# Minibinder design review: Electrothrix HPr

The target is a phosphotransferase system HPr family protein from Electrothrix.

Target sequence: MKTVSWESTVTNPNGVHCRVAERLIKVIDEYEATVQIIDRGPPIDCTSILELLSLALVQGSRVRFTAQGLDAEQVVAAVEQVLSEPEPSEPEPHQNSPAQIQVQPEALKE

Starting binder sequence: SNFKYKYRFTFSYIHGGFKFTVTFPSPSDDKDDSAMFIIAEHLGIDPDDFETPEEMADAIVEQLKAEGKENVSVTPERLQ

Backbone model:
Amino acid sequence: MKTVSWESTVTNPNGVHCRVAERLIKVIDEYEATVQIIDRGPPIDCTSILELLSLALVQGSRVRFTAQGLDAEQVVAAVEQVLSEPEPSEPEPHQNSPAQIQVQPEALKE
Amino acid sequence: SNFKYKYRFTFSYIHGGFKFTVTFPSPSDDKDDSAMFIIAEHLGIDPDDFETPEEMADAIVEQLKAEGKENVSVTPERLQ
């Protein structure tokens, strides 16, 4: 089983908001690989939109990923493409200000 | 088919030993751009199937439980 680790920078001006998180999950689902974000608190599986959004990744955020599986090397390029594609710079008919999502992951204390 | 008022949703659950709390700030008035609709669609839930936000919140709770989240709570708050 192959395992890879890499770092990406979020270049999207609006960060990893709901549409980007959704695209990331769907793209990863096409590969035989388990992808996680690490070094930002608990490991986050890239199959949960709420947990991805919990990271509050903004433009310029450096994000470390791990991938394990038969397609671990192939999924790297797909993830990089999702995070590096710019959004259109011109206003769109439906580009209202979607609510900023406030997410506060919290470690349980014993 | 759509809710009469604007709502803010707060999600709370435990997964992997960590508590997650997600609160959407006040959304725009246009439902097509609402982050809540994007999240609902990802969860397999159509907001147009519900007459009240409480009914939608209950459906989201059941979906999150089905995904293995614990102590799930979804609370709508009516905005202005």
């Amino acid at each position: 089983m192959k395992t890879v680790s890499w770092e990406s920078t979020v270049t999207n001006p609006n960060g990893v908001h709901c549409r980007v998180a959704e695209r990331l999950i769907k793209v990863i689902d096409e590969y035989e690989a388990t992808v996680q974000i690490i070094d930002r608190g608990p490991p986050i599986d890239c199959t949960s939109i709420l947990e991805l959004l919990s990271l509050a990744l903004v433009q310029g955020s450096r994000v470390r990923f791990t991938a394990q599986g038969l397609d671990a090397e192939q999924v790297v390029a797909a993830v990089e493409q999702v995070l590096s594609e710019p959004e259109p710079s011109e206003p769109e008919p439906h580009q209202n200000s979607p609510a900023q999502i406030q997410v506060q992951p919290e470690a349980l204390k014993e | 088919s759509n809710f009469k008022y604007k709502y803010r949703f707060t999600f709370s659950y435990i997964h992997g030993g960590f508590k997650f709390t997600v609160t959407f700030p006040s959304p725009s008035d246009d439902k097509d751009d609402s982050a809540m609709f994007i999240i609902a669609e990802h969860l397999g839930i159509d907001p147009d199937d519900f007459e009240t936000p409480e009914e939608m919140a209950d459906a989201i709770v059941e979906q999150l439980k089905a995904e293995g989240k614990e102590n799930v709570s979804v609370t709508p708050e009516r905005l202005q």

Every structure and every effect on binding described here comes from computation, not from experiment.

## The second strand, first helix and nearby positions

Mutant 1 is P25S+D33P. In the starting binder, P25 on the second strand rests on target A99, and loop residue D33 grazes target Q95. The prediction is no change from the running best, which is the starting design. S25 only brushes target Q100 and P33 makes no lasting contact, suggesting that neither original contact contributes much.

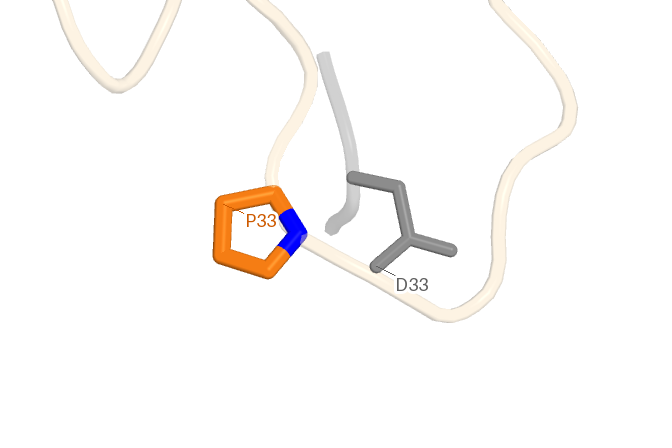
D33P, with the old binder laid onto the new pose, the old side chain gray and the new one orange; target residues, blue in close-ups, are too distant to appear. In every panel, a dashed line is a polar contact in that particular model; the description keeps to bonds found in a majority of the models.

Mutant 2, P25V+I39T, changes P25 again along with I39, which sits on the binder's first helix against target C18, L50 and L53. The pair is neutral for predicted affinity. V25 skims target Q100, and the smaller, more polar T39 keeps only target L50. The pose shifts, with binder I14 leaving target L108 and binder F24 reaching target L50, which may offset the losses.

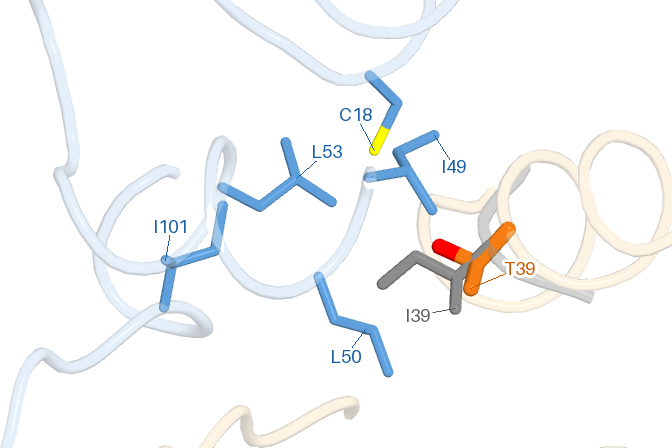
I39T beside target C18, I49, L50, L53 and I101.

Mutant 3 is F18Y+K19S+H42L. Binder F18 lies on target P42 and A107, K19 has a backbone hydrogen bond to target E106 and leans on L108, and H42 meets target I25 and I49. The result is expected to bind about as tightly as the running best. Y18 adds target E106, S19 keeps the backbone bond but loses L108, and L42 adds target E22 and K26. Binder I39 also loses target C18, so gains and losses may cancel.

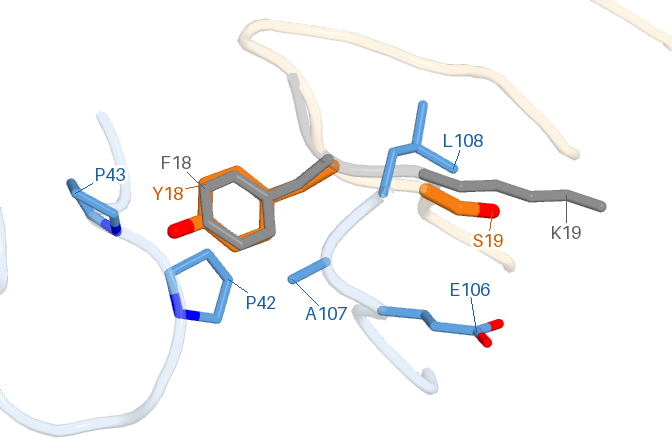
F18Y+K19S with target P42, P43, E106, A107 and L108.

Mutant 4 is Y13R+D33F+E41K. On the binder's first strand, Y13 covers target L50 and E51, while D33 grazes target Q95 and E41 has no regular partner. The prediction is a regression from the running best. The mutant cannot be placed reliably, so its contacts are unknown. Replacing an aromatic ring with a charge beside the nonpolar L50 is a plausible cost, although the other mutations may contribute.

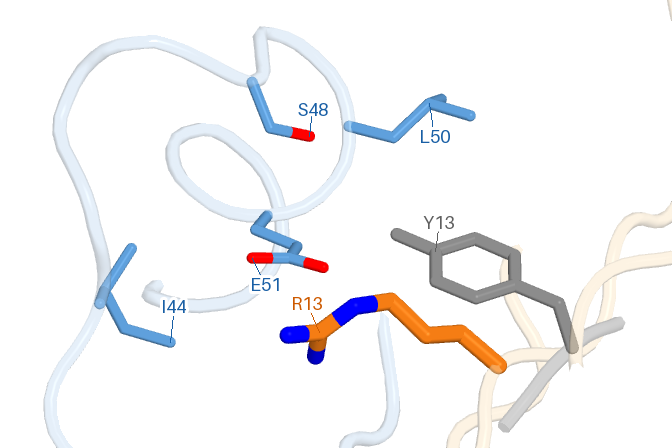
Y13R laid onto the earlier pose, near target I44, S48, L50 and E51.

Mutant 5 is T21S+K69Y. Binder T21 shares a backbone hydrogen bond with target Q104, and loop residue K69 lightly touches target E51. Together the mutations sharply reduce predicted affinity, and no dependable pose emerges. Serine favors strands less than threonine does, and tyrosine removes a positive charge near an acidic residue. Either could matter, and this mutant does not separate them.

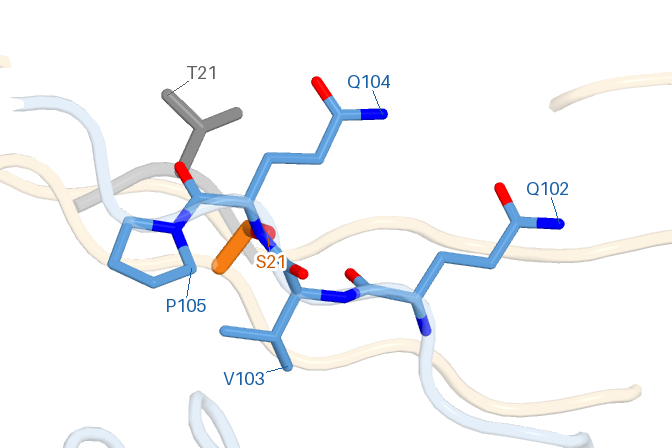
T21S laid onto the earlier pose, alongside target Q102, V103, Q104 and P105.

Mutant 6, D30K+I39R, alters a binder loop residue without a stable contact and the isoleucine facing target C18, L50 and L53. It is modelled as a far looser binder than the running best. Its placement is uncertain, but a long, charged arginine probably fits poorly against this nonpolar patch, where the small threonine is tolerated. A cost from D30K cannot be excluded.

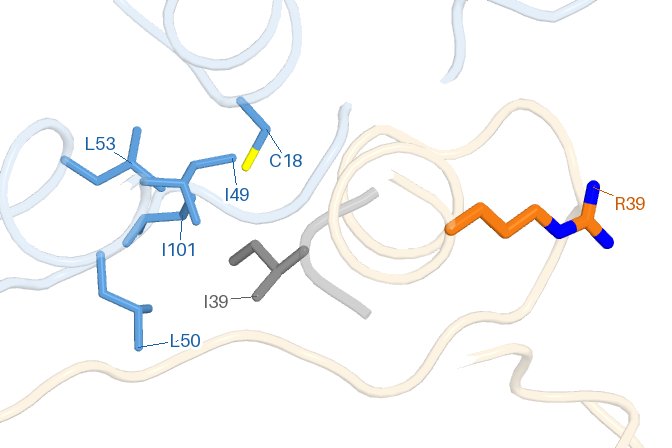
I39R laid onto the earlier pose, among target C18, I49, L50, L53 and I101.

Mutant 7 is T21I+D30Y+D33Q. Of these binder residues, T21 bonds to the backbone of target Q104, D33 grazes target Q95, and D30 has no consistent partner. The computed result is no change from the running best. I21 loses the bond and only skims target S54, Q102 and V103, while Y30 and Q33 stay free. That bond therefore looks dispensable. Isoleucine is beta-branched like threonine and may support the strand better than serine does.

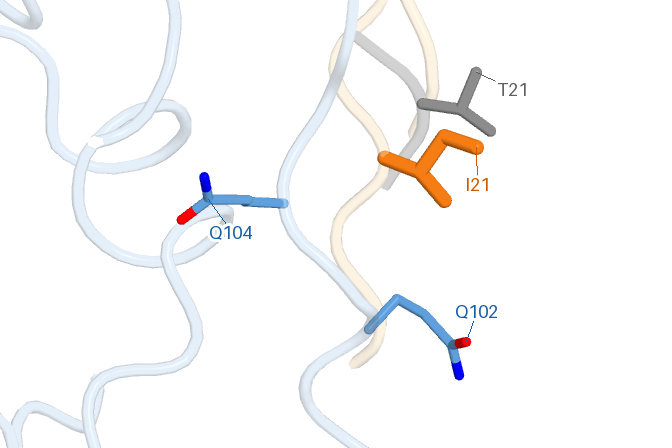
T21I next to target Q102 and Q104.

Mutant 8, P25L+D33Q, replaces the binder proline on target A99 and the aspartate near target Q95. The combination is neutral for predicted affinity. L25 brushes target P98 and Q100, and Q33 holds no contact. Binder F18, T21 and F24 gain packing on target G41, V103 and L50 respectively, with no apparent benefit. The starting design remains the running best.

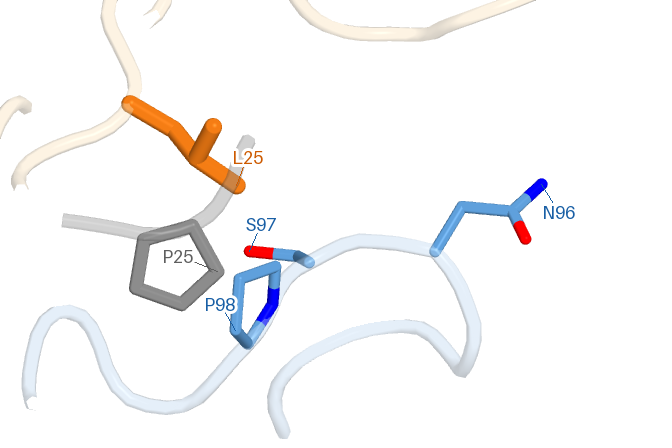
P25L near target N96, S97 and P98, with the old binder laid onto the new pose.

## The sheet and helix facing target C18 and D39 to S54

Mutant 9 is F18R+K19L. Binder F18 rests on target P42 and A107, while K19 pairs with the backbone of target E106 and touches L108. The result is predicted to bind more tightly than the running best, and both mutations are carried forward. R18 forms a salt bridge with target D39, hydrogen bonds to the backbone of P42 and lies along P42 and I44. L19 has no persistent contact.

The pose also moves: binder V22 gains target L53, F24 gains target L50, and I14 loses target L108. Arginine seems well matched to this loop, offering a nonpolar stem for packing and a charged tip for the aspartate, though its effect is not isolated from that of K19L.

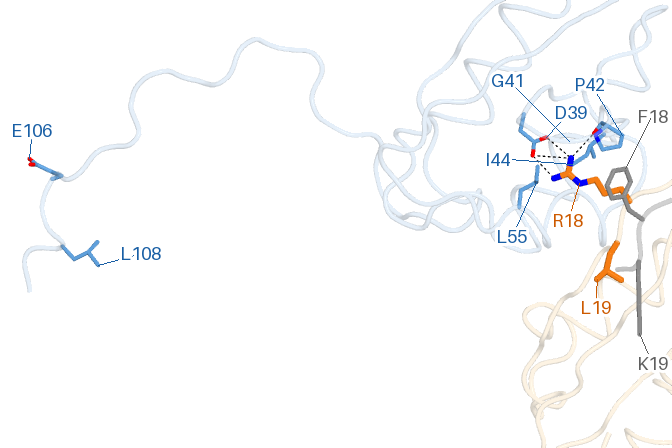
F18R+K19L with target D39, P42, I44, E106 and L108.

Mutant 10 is H15Y+V22F+I39Y. In the new running best, H15 hydrogen bonds to target E51, V22 sits on target L50, L53 and S54, and I39 meets target C18, I49, L50 and L53. The prediction is a large regression from the running best, with no trustworthy pose. Three larger aromatic side chains may crowd the same target helix, and the bond to E51 may be lost as well.

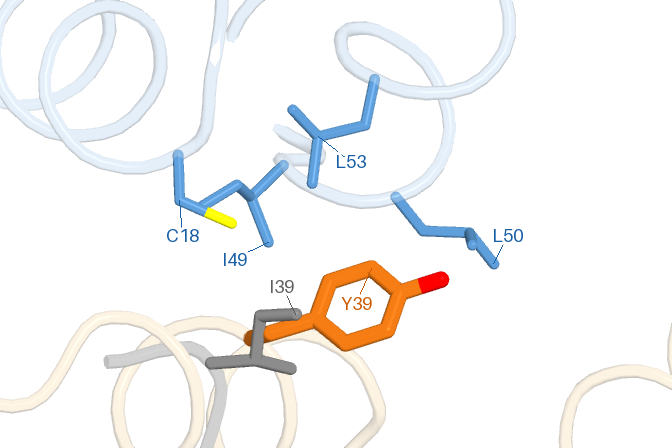
I39Y with target C18, I49, L50 and L53.

Mutant 11 is F20R+A35P. Binder F20 spans target I44, E51 and S54, and A35 on the first helix sits against target C18. These mutations greatly reduce computed affinity and leave the binding geometry unresolved. Both are plausible causes: arginine gives up the flat ring that covers I44, and proline can distort a helix where it approaches the target closely.

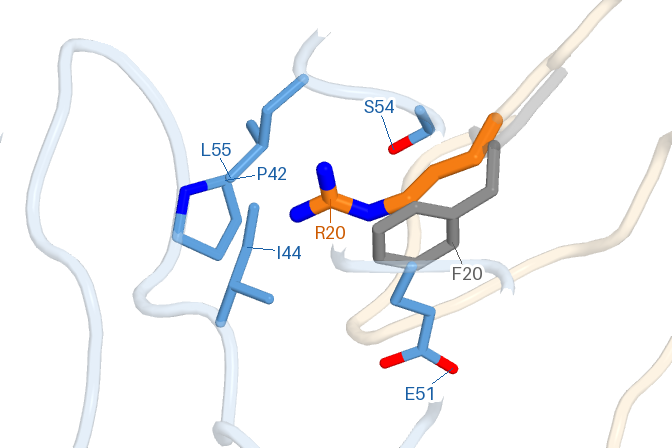
F20R laid onto the earlier pose, near target P42, I44, E51, S54 and L55.

Mutant 12, H15S+I39L, changes the binder histidine bonded to target E51 and the isoleucine on target C18, I49, L50 and L53. It is expected to bind about as tightly as the running best and is not kept. S15 scarcely reaches E51, L39 retains only L50, and binder I38 loses target R19. The contacts do not explain why these losses cost so little, but both positions evidently allow some variation.

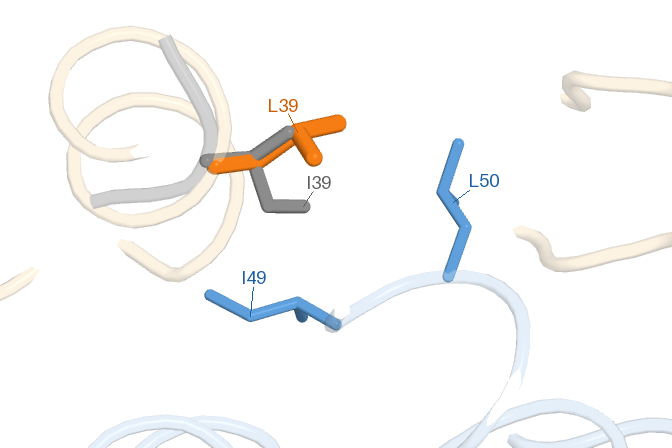
I39L beside target I49 and L50, with the old binder laid onto the new pose.

Mutant 13 is R18F+F20H+V22Y, all on the binder's second strand. R18 engages target D39, P42 and I44, F20 covers target I44, E51 and S54, and V22 contacts target L50, L53 and S54. The computed outcome is a regression from the running best. No pose is reliable enough to inspect. Removing the salt bridge, making position 20 more polar and enlarging position 22 could each contribute.

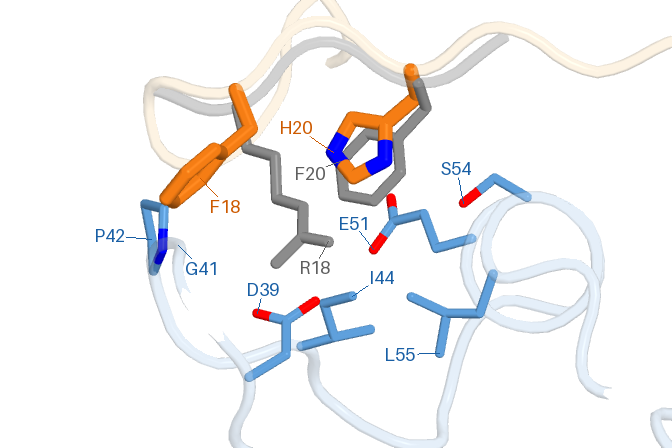
R18F+F20H laid onto the earlier pose, with target D39, P42, I44, E51 and S54.

Mutant 14 is V22G+K69F. Binder V22 lies on target L50, L53 and S54, and K69 now forms a salt bridge with target E51. The pair reduces predicted affinity. G22 loses its hold and F69 only grazes E51. In the shifted pose, binder Y13 loses its hydrogen bond to E51 and binder I39 leaves target I49. Lost packing and lost charge pairing are both likely costs. Both mutants with an aromatic residue at 69 fare worse, although neither isolates it.

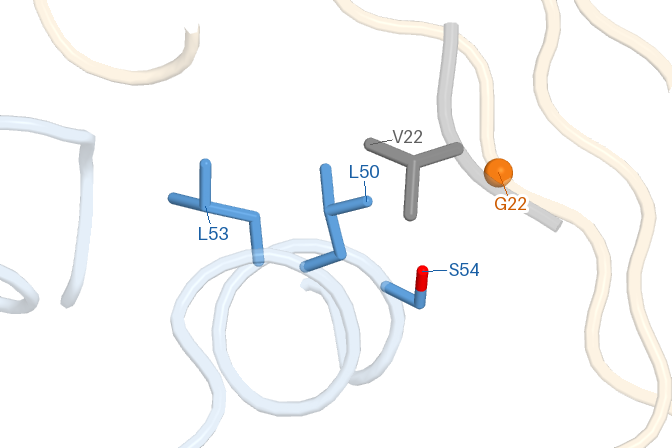
V22G opposite target L50, L53 and S54.

## The sheet's margins and the target's tail

Mutant 15 is F11V+P25L. In the running best, neither of these binder strand residues keeps a regular contact with the target. The mutant is modelled as a far tighter binder, and both mutations are carried forward. V11 just reaches target L50, and L25 has no stable partner. As the pose shifts, binder L19 gains target L108, F24 loses target L50, and I39 loses target I49 and L50.

These contacts do not explain so large a gain. P25L also appears in the neutral mutant 8, which hints at a role for F11V, perhaps in how the sheet settles. The backgrounds differ, however, so neither mutation can take the credit.

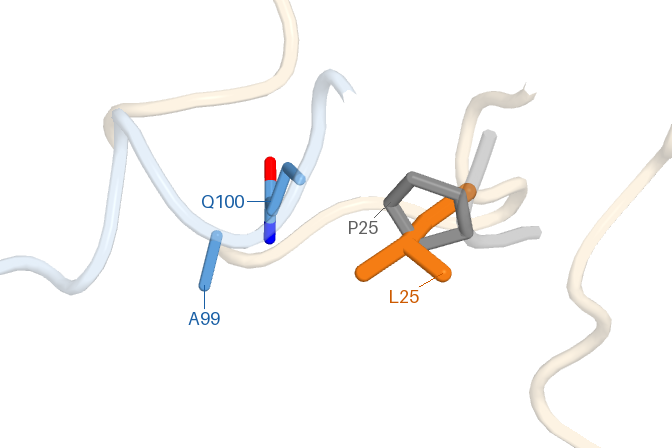
P25L near target A99 and Q100, with the old binder laid onto the new pose.

Mutant 16 is F24M+S34N. Binder F24 now has no lasting target contact, while S34 on the first helix hydrogen bonds to target R19. The prediction is a regression from the running best. M24 settles on target I101 and V103, and N34 loses the bond and merely brushes I101. The pose moves, bringing binder V11, V22 and I39 onto target L50, S54 and I49 respectively, while binder L19, A35 and I38 leave target L108, C18 and E22. The new packing apparently fails to repay a loosened grip on the target's C18 to E22 stretch.

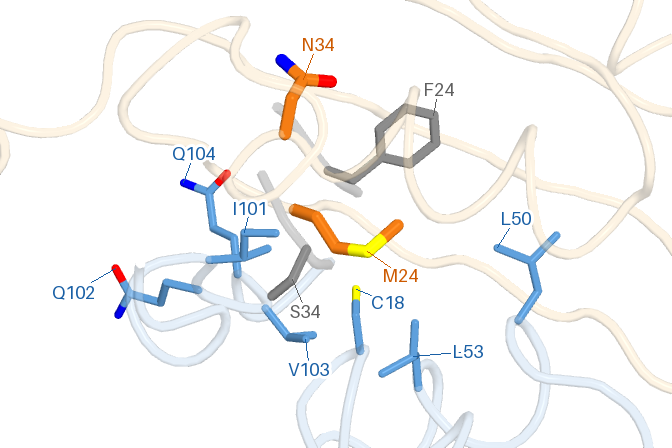
F24M+S34N with target C18, L50, L53, I101 and V103, the old binder laid onto the new pose.

Mutant 17 is G16K+L19K+T23H. Binder loop residue G16 grazes target P42, L19 rests on target A107 and L108, and T23 lightly touches target Q100 and I101. The combination enhances predicted affinity and is carried forward. K16 forms a salt bridge with target D45, while K19 and H23 make no sustained contact. The pose shifts, and binder I38 loses target R19. The added charge pair is a plausible explanation, although the three mutations are not tested separately.

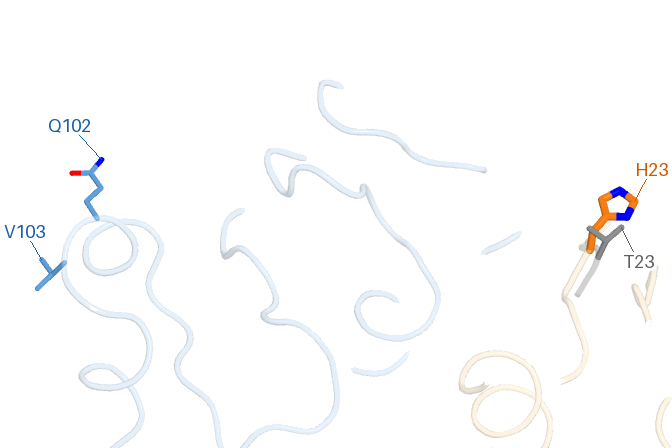
T23H near target Q102 and V103.

## The interface as a whole

The best design overall is mutant 17, which has a confidently modelled interface and is predicted to bind far better than the start. It carries F11V+G16K+F18R+T23H+P25L, with position 19 back to its original lysine.

Final binder sequence: SNFKYKYRFTVSYIHKGRKFTVHFLSPSDDKDDSAMFIIAEHLGIDPDDFETPEEMADAIVEQLKAEGKENVSVTPERLQ

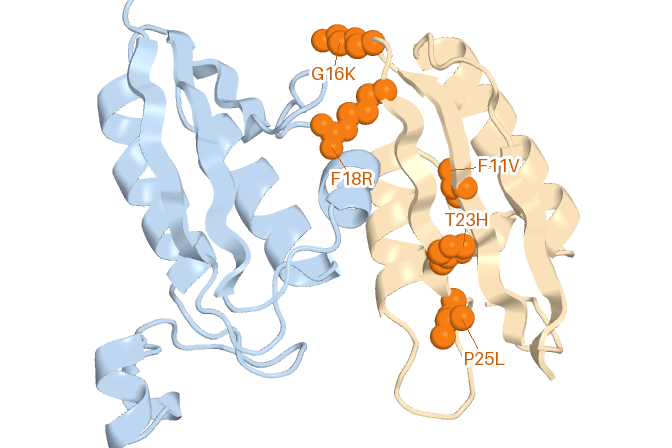
The final complex, with the target pale blue, the binder pale orange and the side chains that differ from the start as orange spheres.

The predictions favor a binder that covers the target's I49 to S54 helix and nearby C18 with well-fitted, mostly nonpolar side chains. Binder Y13, V22, L43 and L64 surround target L50, F20 spans target I44, E51 and S54, and A35, I38 and I39 cover target C18. The preferred pattern is aromatic at binder positions 13 and 20, compact and nonpolar at 22, small at 35, and modest in size and uncharged at 39. The smaller valine at 11 and leucine at 25 are best kept together, since their joint gain is unexplained.

Around this core, the predictions favor positive or hydrogen-bonding partners for the target's acidic residues: binder R18 for target D39, K16 for target D45, and Y13 for target E51. Binder H15 also bonds to E51 but appears replaceable, while K69 and S34 are prudent to retain. Contacts with the target's tail, from about Q95 onward, seem to count for little, and none is steady in the final interface. Binder D33 and E41 remain near the like-charged target E90 and E22, and no mutant tests either position alone.

The predictions disfavor mutants with arginine at binder positions 13, 20 or 39, large rings at 22, 39 or 69, glycine at 22, or proline at 35. Each of these appears alongside other mutations, so the individual warnings are inferences. Taken together, the predictions favor a snug nonpolar center, with positive charges at the rim where the target offers an acidic partner.